# Mutations at a nanobody interface with Arabidopsis GEK1

Target, D-aminoacyl-tRNA deacylase (GEK1) from Arabidopsis thaliana: MVTLIVATTADPASINPAAALLAMPGWTAGPILPPDIKSFSNKQTRVIQHDRSIVKEDDLDLRWEEATGEVVDEVIFLSRHTAVSNRPALTVHPIGVLHLKDGESPPQGGKPGWAALPSTRIGPWFRLLKKMAEAHGLVPEFEITLEATHHGPITNKPTMFLEIGSTEEYWKRQDAAQVMALLMWEGLGLGGSEEVGKWKSETGKRKVLLGIGGGHYAPRHMDIALKDDIWVGHLLSGYSLPMEDPTQTKTTPGENYIGGNWRQSIKAAFEATKASFPGGEILAHLDHKSFKGWQKKAITEFLAEESINVGKPNDFT

Starting nanobody: EVQLVESGGGLVQPGGSLTLSCAASGFTFSDYALAWYRQAPGKKRELVAGISSGGSTVYMDSVKGRFTISRDNAKNSVYLQMNSLRAEDTAVYYCAATEYVDYGSETYYDYWGQGTLVTVSS

The two are predicted to dock like this:
Amino acid sequence: MVTLIVATTADPASINPAAALLAMPGWTAGPILPPDIKSFSNKQTRVIQHDRSIVKEDDLDLRWEEATGEVVDEVIFLSRHTAVSNRPALTVHPIGVLHLKDGESPPQGGKPGWAALPSTRIGPWFRLLKKMAEAHGLVPEFEITLEATHHGPITNKPTMFLEIGSTEEYWKRQDAAQVMALLMWEGLGLGGSEEVGKWKSETGKRKVLLGIGGGHYAPRHMDIALKDDIWVGHLLSGYSLPMEDPTQTKTTPGENYIGGNWRQSIKAAFEATKASFPGGEILAHLDHKSFKGWQKKAITEFLAEESINVGKPNDFT
Amino acid sequence: EVQLVESGGGLVQPGGSLTLSCAASGFTFSDYALAWYRQAPGKKRELVAGISSGGSTVYMDSVKGRFTISRDNAKNSVYLQMNSLRAEDTAVYYCAATEYVDYGSETYYDYWGQGTLVTVSS
Repeated sequence: MVTLIVATTADPASINPAAALLAMPGWTAGPILPPDIKSFSNKQTRVIQHDRSIVKEDDLDLRWEEATGEVVDEVIFLSRHTAVSNRPALTVHPIGVLHLKDGESPPQGGKPGWAALPSTRIGPWFRLLKKMAEAHGLVPEFEITLEATHHGPITNKPTMFLEIGSTEEYWKRQDAAQVMALLMWEGLGLGGSEEVGKWKSETGKRKVLLGIGGGHYAPRHMDIALKDDIWVGHLLSGYSLPMEDPTQTKTTPGENYIGGNWRQSIKAAFEATKASFPGGEILAHLDHKSFKGWQKKAITEFLAEESINVGKPNDFT
Repeated sequence: EVQLVESGGGLVQPGGSLTLSCAASGFTFSDYALAWYRQAPGKKRELVAGISSGGSTVYMDSVKGRFTISRDNAKNSVYLQMNSLRAEDTAVYYCAATEYVDYGSETYYDYWGQGTLVTVSS
């Protein structure tokens, strides 16, 4: 089973980290994935380079298996990041399109109401990236952060994005690209060290963070993710939790119902997280300060109804 | 704690004017894009006007030339000046904020105010 790393030549924040990784020892040319996607191999790692939108090339894991006979274990995407503030950042995040309903067309790939299986490496690699960025003098210039779950492409195996942001100047930064390559080199154990962030069935009951609420950069959840031995699943920001204000709809279609897609979003993210972490103890952490009282009450009641355990920061040990 | 608090709504005659204000706290205001949305009873929430962190603006077609969005980073506030008001402008108006710009044109808003009612009636 192999790890598939995906880069696109259309994006310097994608191709530059891939090139830096491929400059390290042990790479050989691999097969051409139809229609014309180059590949490279090193141990159990495969790098592919396409030339399209990184968020719209679907099912690359299944396409790899069809072309090569090798089963993909996980997918790692290399991409640029954009931000309203244009601040430099190195980011890690799971993917999904939880805010859209069936029939809506997601402009950044994926499919409505879907959460990909989150990579088990998100938490451990976020912490490793922070250490590496600090050691290589990128902090405080670059903010090292998680992002909430968003966009495509469609995948069928555990997935994460690694990104460099947030402007063309920073997308092109070679020192940032080198740190991302070092993260992948060390994290995948390509230099001979033990790999980082693989979930093992004999690990025992470990705490897995499911983030509920807050802004795109998950500020309340990041304090938890920085703790040793904490695993990270999906992180649902406010935009993934559409909730209709009951004072505006006059139609109360059921006593306690708060309309909007928020229930389906939470359930999809929870089930995907559960599937990635067999035997793990999933704890939903609410960013309480980002919710109005009616929202918090509705979410808390739904979590209890679905038997999804809630964790305070101190419960993550 | 993140808060967006709208004010300035009320009853106004057609052709009249109102200024809506939204006071923000709990985040670095200058790093955010702000928007005004509105929702009439029984209708979907719709974008009225948006303003980027750099001050660039966008307006829905039906309000162009009548409404003006502005921001004051020193006061952590965003405003909507509404002139030449019409009956179809009657709605609850919401302030929204985001720090994320997705690849493409779609904007995702994480924080929303509670709303202020604007009623345009003779």

The site consists largely of target loops, including His81–Arg87, Pro107–Gln108 and Gly214–Tyr217, together with Ser237–Tyr239 and Lys289–Lys292. The nanobody engages it chiefly through CDR3. Numbering is sequential along each chain and follows no antibody scheme.

All structures and binding effects described here come from prediction, not experiment. Each design mutates the template, the best binder so far, and is compared with it.

## E99N+Y108T

Binder Glu99 shares a backbone hydrogen bond with target Val84 and lies against Tyr217, while binder Tyr108 meets target His99 and Tyr239. The design underperforms severely in silico and is dropped. It cannot be placed reliably on the target, so its contacts are unknown. Shortening both side chains may remove support for CDR3.

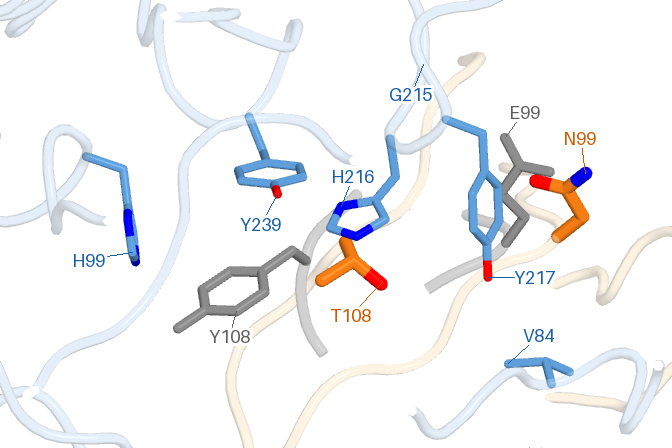
E99N+Y108T, with old side chains in gray, new ones in orange, and target residues including Val84, His99, Tyr217 and Tyr239 in blue. The close-ups each come from a single predicted structure, whose polar contacts are dashed; the text goes by what most predictions agree on, which may be fewer bonds.

## V101Y+G104S+S105G

Binder Val101 contacts target Ala83 and Val84, and its backbone bonds to Thr82. Binder Gly104 grazes target Gln108, whereas binder Ser105 has no stable partner. This combination is expected to help and becomes the template. Tyr101 keeps valine's contacts, Gly105 stays unengaged, and Ser104 hydrogen-bonds to target Gln108. That bond could explain the gain, although no mutation is tested alone.

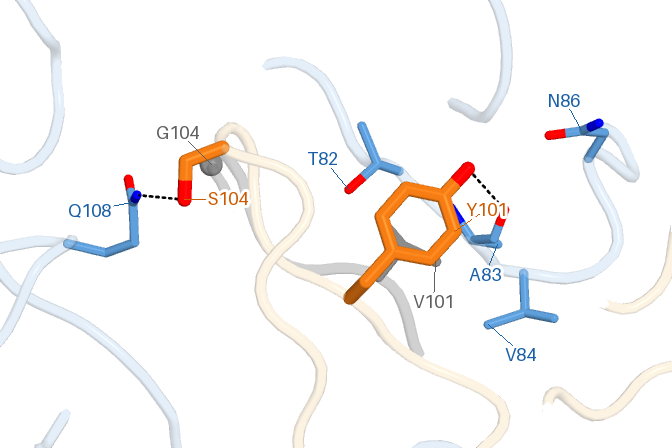
V101Y+G104S with target Thr82, Ala83, Val84 and Gln108.

## Y109I+D110T

Binder Tyr109 brushes target Gly238 and Tyr239. Binder Asp110 hydrogen-bonds to target Ser237 and the backbone of His216, Gly238 and Tyr239. Predicted performance is about the same, and the template stands. Ile109 remains peripheral, while Thr110 loses aspartate's hydrogen bonds. The contacts do not explain why this loss is tolerated.

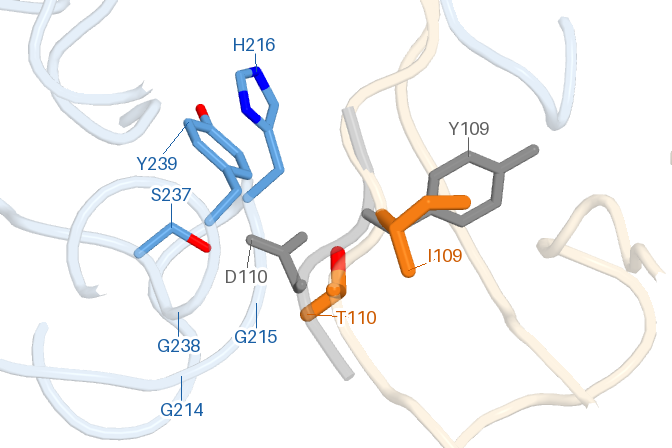
Y109I+D110T with target His216, Ser237, Gly238 and Tyr239.

## Y101T+E106Y+Y108W

Binder Tyr101 lies along target Thr82–Val84, binder Glu106 has no lasting contact, and binder Tyr108 rests against target His99 and Tyr239. The mutations are expected neither to help nor to hurt, and are not kept. Thr101 retains the backbone bond, Tyr106 and Trp108 reach target Pro107, and Trp108 hydrogen-bonds to target His99. Losses elsewhere, including the bond from binder Tyr100 to target His150, may offset these additions.

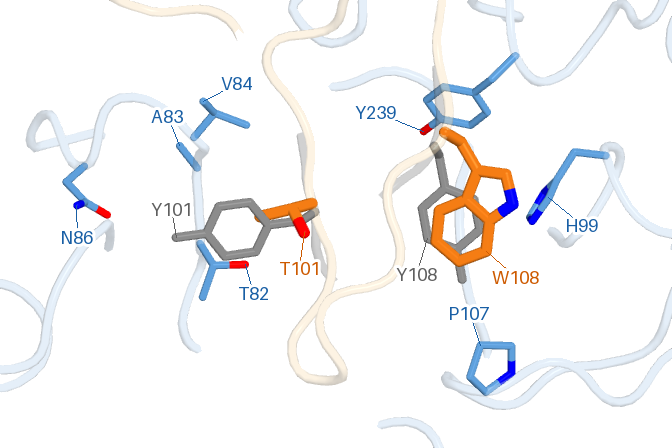
Y101T+Y108W with target Thr82, Val84, His99, Pro107 and Tyr239.

## S53W+Y101T

Binder Ser53, in CDR2, hydrogen-bonds to the backbone of target Val84, and binder Tyr101 contacts target Thr82–Val84. The design slightly outperforms the template in silico and replaces it. Trp53 keeps the bond and spreads over target Val84–Asn86, while Thr101 preserves tyrosine's contacts. The indole may bury more surface, but its contribution is not isolated.

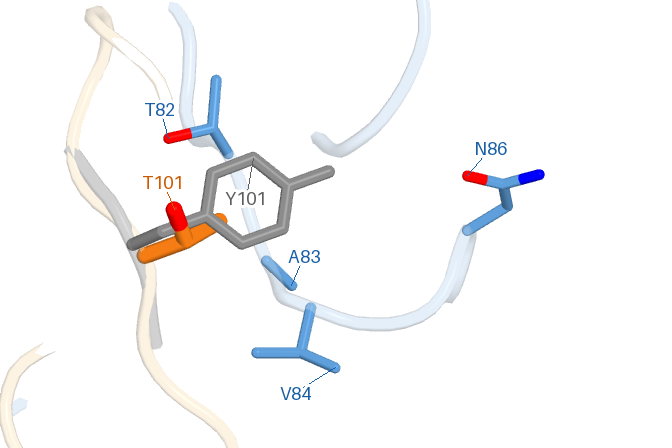
Y101T with target Thr82, Ala83, Val84 and Asn86.

## W53S+Y103W

Binder Trp53 covers target Val84–Asn86. Binder Tyr103 sits against target Val55, Arg80 and Gln108, hydrogen-bonding to Ser79 and the Arg80 backbone. The pair is expected to help and is carried forward. The restored Ser53 keeps only its hydrogen bond. Trp103 gives up tyrosine's polar bonds but adds contact with target Thr82, suggesting that a broader ring fits here and that bulk at binder position 53 is dispensable.

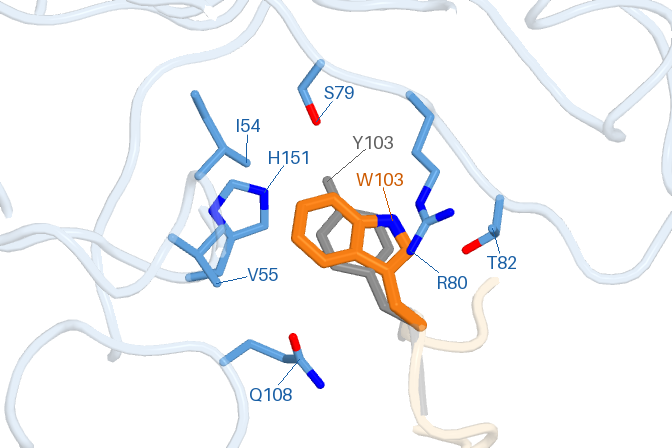
Y103W with target Val55, Ser79, Arg80, Thr82 and Gln108.

## W103N+Y109L+D110H

Binder Trp103 contacts target Val55, Arg80, Thr82 and Gln108. Binder Tyr109 is peripheral, and Asp110 bonds to target His216 and Ser237–Tyr239. In silico, this design underperforms and is discarded. Asn103 and Leu109 only skim the surface, and His110 keeps just the His216 bond from aspartate's network. Lost packing at 103 and lost hydrogen bonds at 110 are both plausible causes.

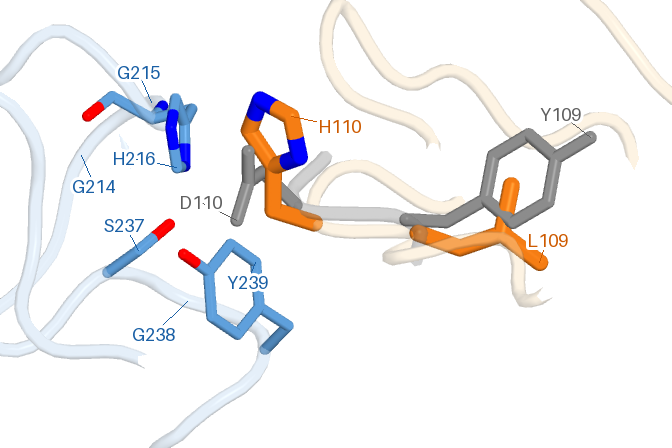
Y109L+D110H with target Gly215, His216, Ser237 and Tyr239.

## W103E+E106Y+T107V

Binder Trp103 occupies the patch around target Arg80, while binder Glu106 and Thr107 lack consistent partners. The computed result is essentially unchanged, so the template remains. Glu103 forms a salt bridge with target Arg80, Tyr106 hydrogen-bonds to target His99 and contacts Pro107, and binder Val107 stays unengaged. The new interactions may simply compensate for the missing indole.

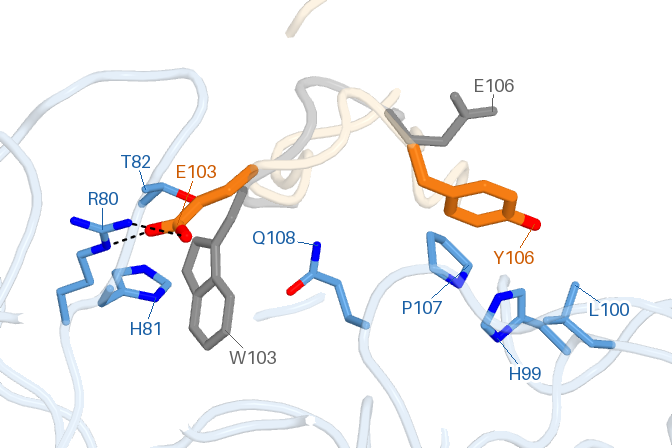
W103E+E106Y with target Arg80, Thr82, His99 and Pro107.

## G50V+W103E+E106Y

Neither Gly50, in the binder's CDR2, nor Glu106 holds a target contact, whereas Trp103 lies against target Arg80 and nearby residues. This design also performs about level in silico and is set aside. Val50 finds no partner, Glu103 again pairs with target Arg80, and Tyr106 meets target His99. A similar exchange of interactions probably applies.

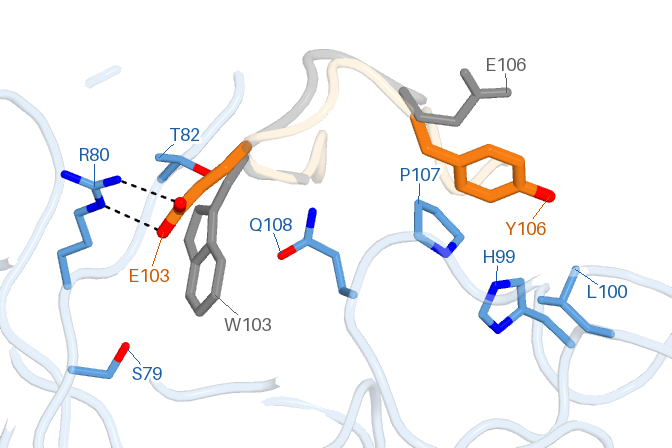
W103E+E106Y with target Ser79, Arg80, His99 and Pro107.

## W103Y+E106W

Binder Trp103 touches target Val55, Arg80, Thr82 and Gln108, and binder Glu106 is unengaged. These mutations are expected to hurt and are not adopted. Tyr103 keeps target Arg80 and Thr82 but trades Val55 and Gln108 for Trp171, without recovering its earlier hydrogen bonds. Binder Trp106 reaches only target Pro107. A poorer fit at either position could be responsible.

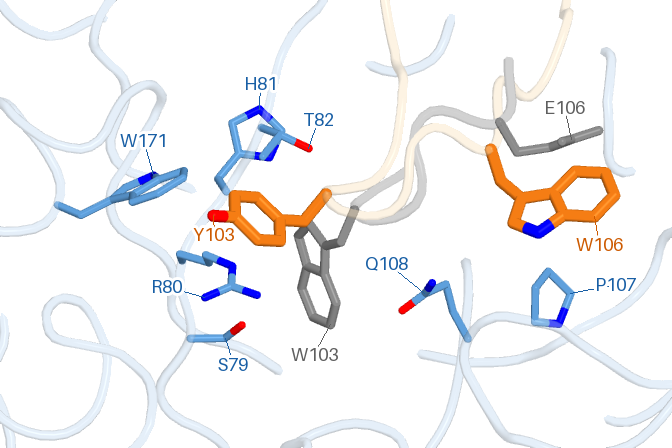
W103Y+E106W with target Arg80, Thr82, Pro107 and Trp171.

## T101I+W103E+E106Y

Binder Thr101 contacts target Ala83 and Val84, with a backbone bond to Thr82. Binder Trp103 covers the target's Arg80 patch, and binder Glu106 remains free. The design outperforms the template in silico and succeeds it. Ile101 rests against target Val84 without the Thr82 bond, Glu103 forms the salt bridge to target Arg80, and Tyr106 lies against target His99 and Pro107.

Both earlier designs containing W103E+E106Y are neutral, which points to Ile101, perhaps because its nonpolar side chain suits target Val84. Each of those designs carries another mutation, however, so the comparison is imperfect.

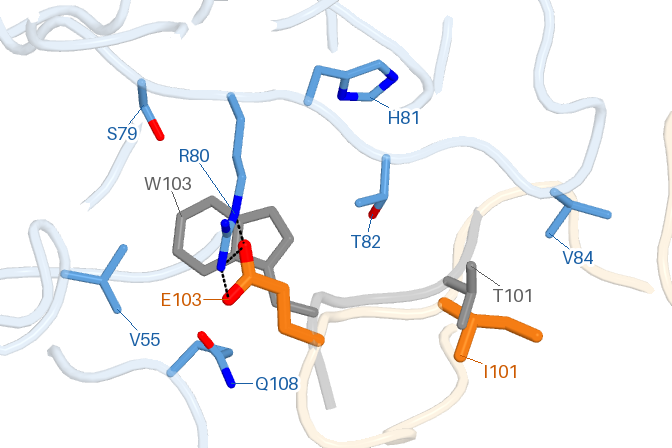
T101I+W103E with target Arg80, Thr82 and Val84.

## E99Q+D110F+Y111V

Binder Glu99 engages target Val84, His216 and Tyr217. Binder Asp110 bonds to target His216 and Ser237–Tyr239, and binder Tyr111 to the backbone of target Gly215. The combination underperforms in silico, leaving the template in place. Gln99 preserves glutamate's hydrogen bonds, but Phe110 merely leans on target Gly215 and binder Val111 disengages. The likely cost is that nonpolar side chains cannot satisfy these polar backbone groups.

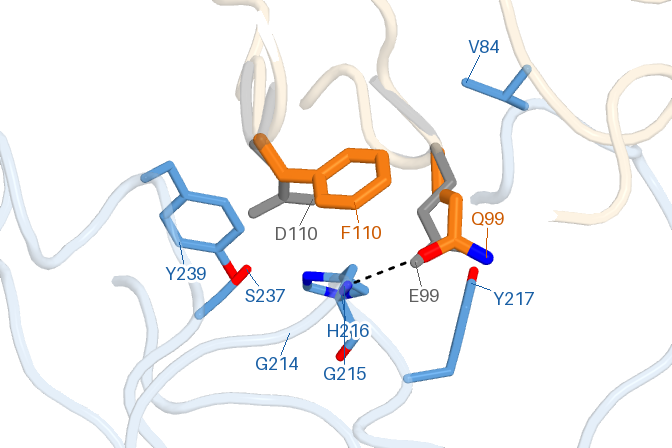
E99Q+D110F with target Val84, Gly215, His216, Tyr217 and Ser237.

## S104T+Y109F

Binder Ser104 now only grazes target Pro107 and Gln108, and binder Tyr109 skims target Gly238 and Tyr239. No appreciable effect is predicted, and the template is retained. Thr104 and Phe109 stay marginal, as might be expected of conservative changes at the interface edge.

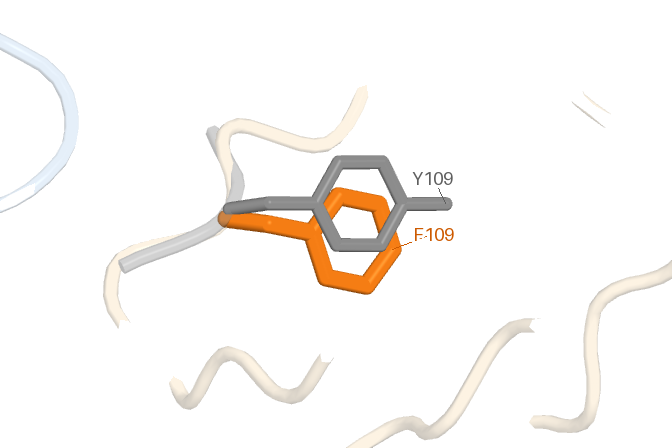
Y109F, with no target residue near enough to be drawn.

## S53G

Binder Ser53 touches target Val84 and hydrogen-bonds to its backbone. The design roughly matches the template in silico and is not carried forward. Gly53 loses the bond and makes only glancing contact, suggesting that the serine hydroxyl contributes little.

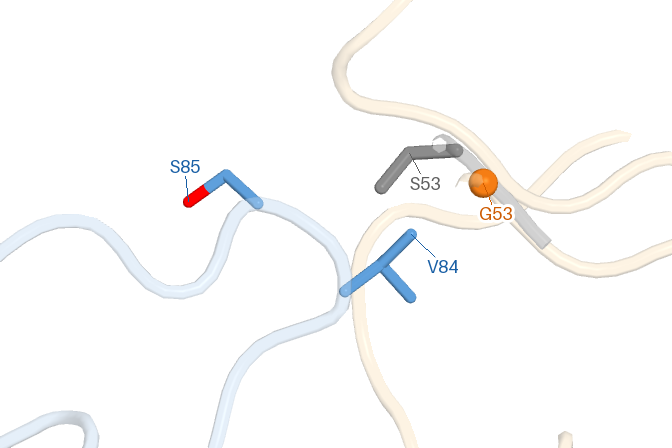
S53G with target Val84 and Ser85.

## V101I+Y103E+G104S+S105G+E106Y

The best design overall comes from the T101I+W103E+E106Y step and carries these net mutations. It far outperforms the starting nanobody in silico, although its interface is predicted with only moderate confidence.

Final nanobody: EVQLVESGGGLVQPGGSLTLSCAASGFTFSDYALAWYRQAPGKKRELVAGISSGGSTVYMDSVKGRFTISRDNAKNSVYLQMNSLRAEDTAVYYCAATEYIDESGYTYYDYWGQGTLVTVSS

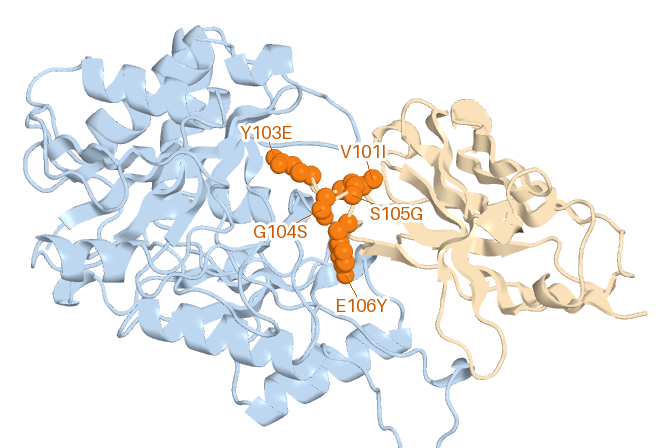
The final complex, with the target in pale blue, the binder in pale orange, and side chains that differ from the start as orange spheres.

The predictions favor a CDR3 that combines a branched nonpolar residue at 101 against target Val84, glutamate at 103 opposite target Arg80, and tyrosine at 106 against target His99 and Pro107. Tryptophan is an alternative at 103, using packing in place of charge. Binder Ser104 and Gly105 belong to a favorable combination, though their separate value is unknown.

The modelled interface also rests on retained binder residues: Asp31 pairs with target Arg87, Glu99 bonds to target Val84 and His216, aromatic Tyr100 sits among target histidines, and Tyr108 meets target His99 and Tyr239. Binder Asp110 and Tyr111 supply hydrogen bonds to the target backbone, although threonine at 110 is tolerated in one design. Binder positions 53 and 109 appear more permissive.

The predictions disfavor shortening binder residues 99 and 108 together, or making 110 and 111 both nonpolar. They also disfavor Asn103 with His110, and Tyr103 with Trp106. Each warning comes from a combination of mutations and may not hold for any one alone.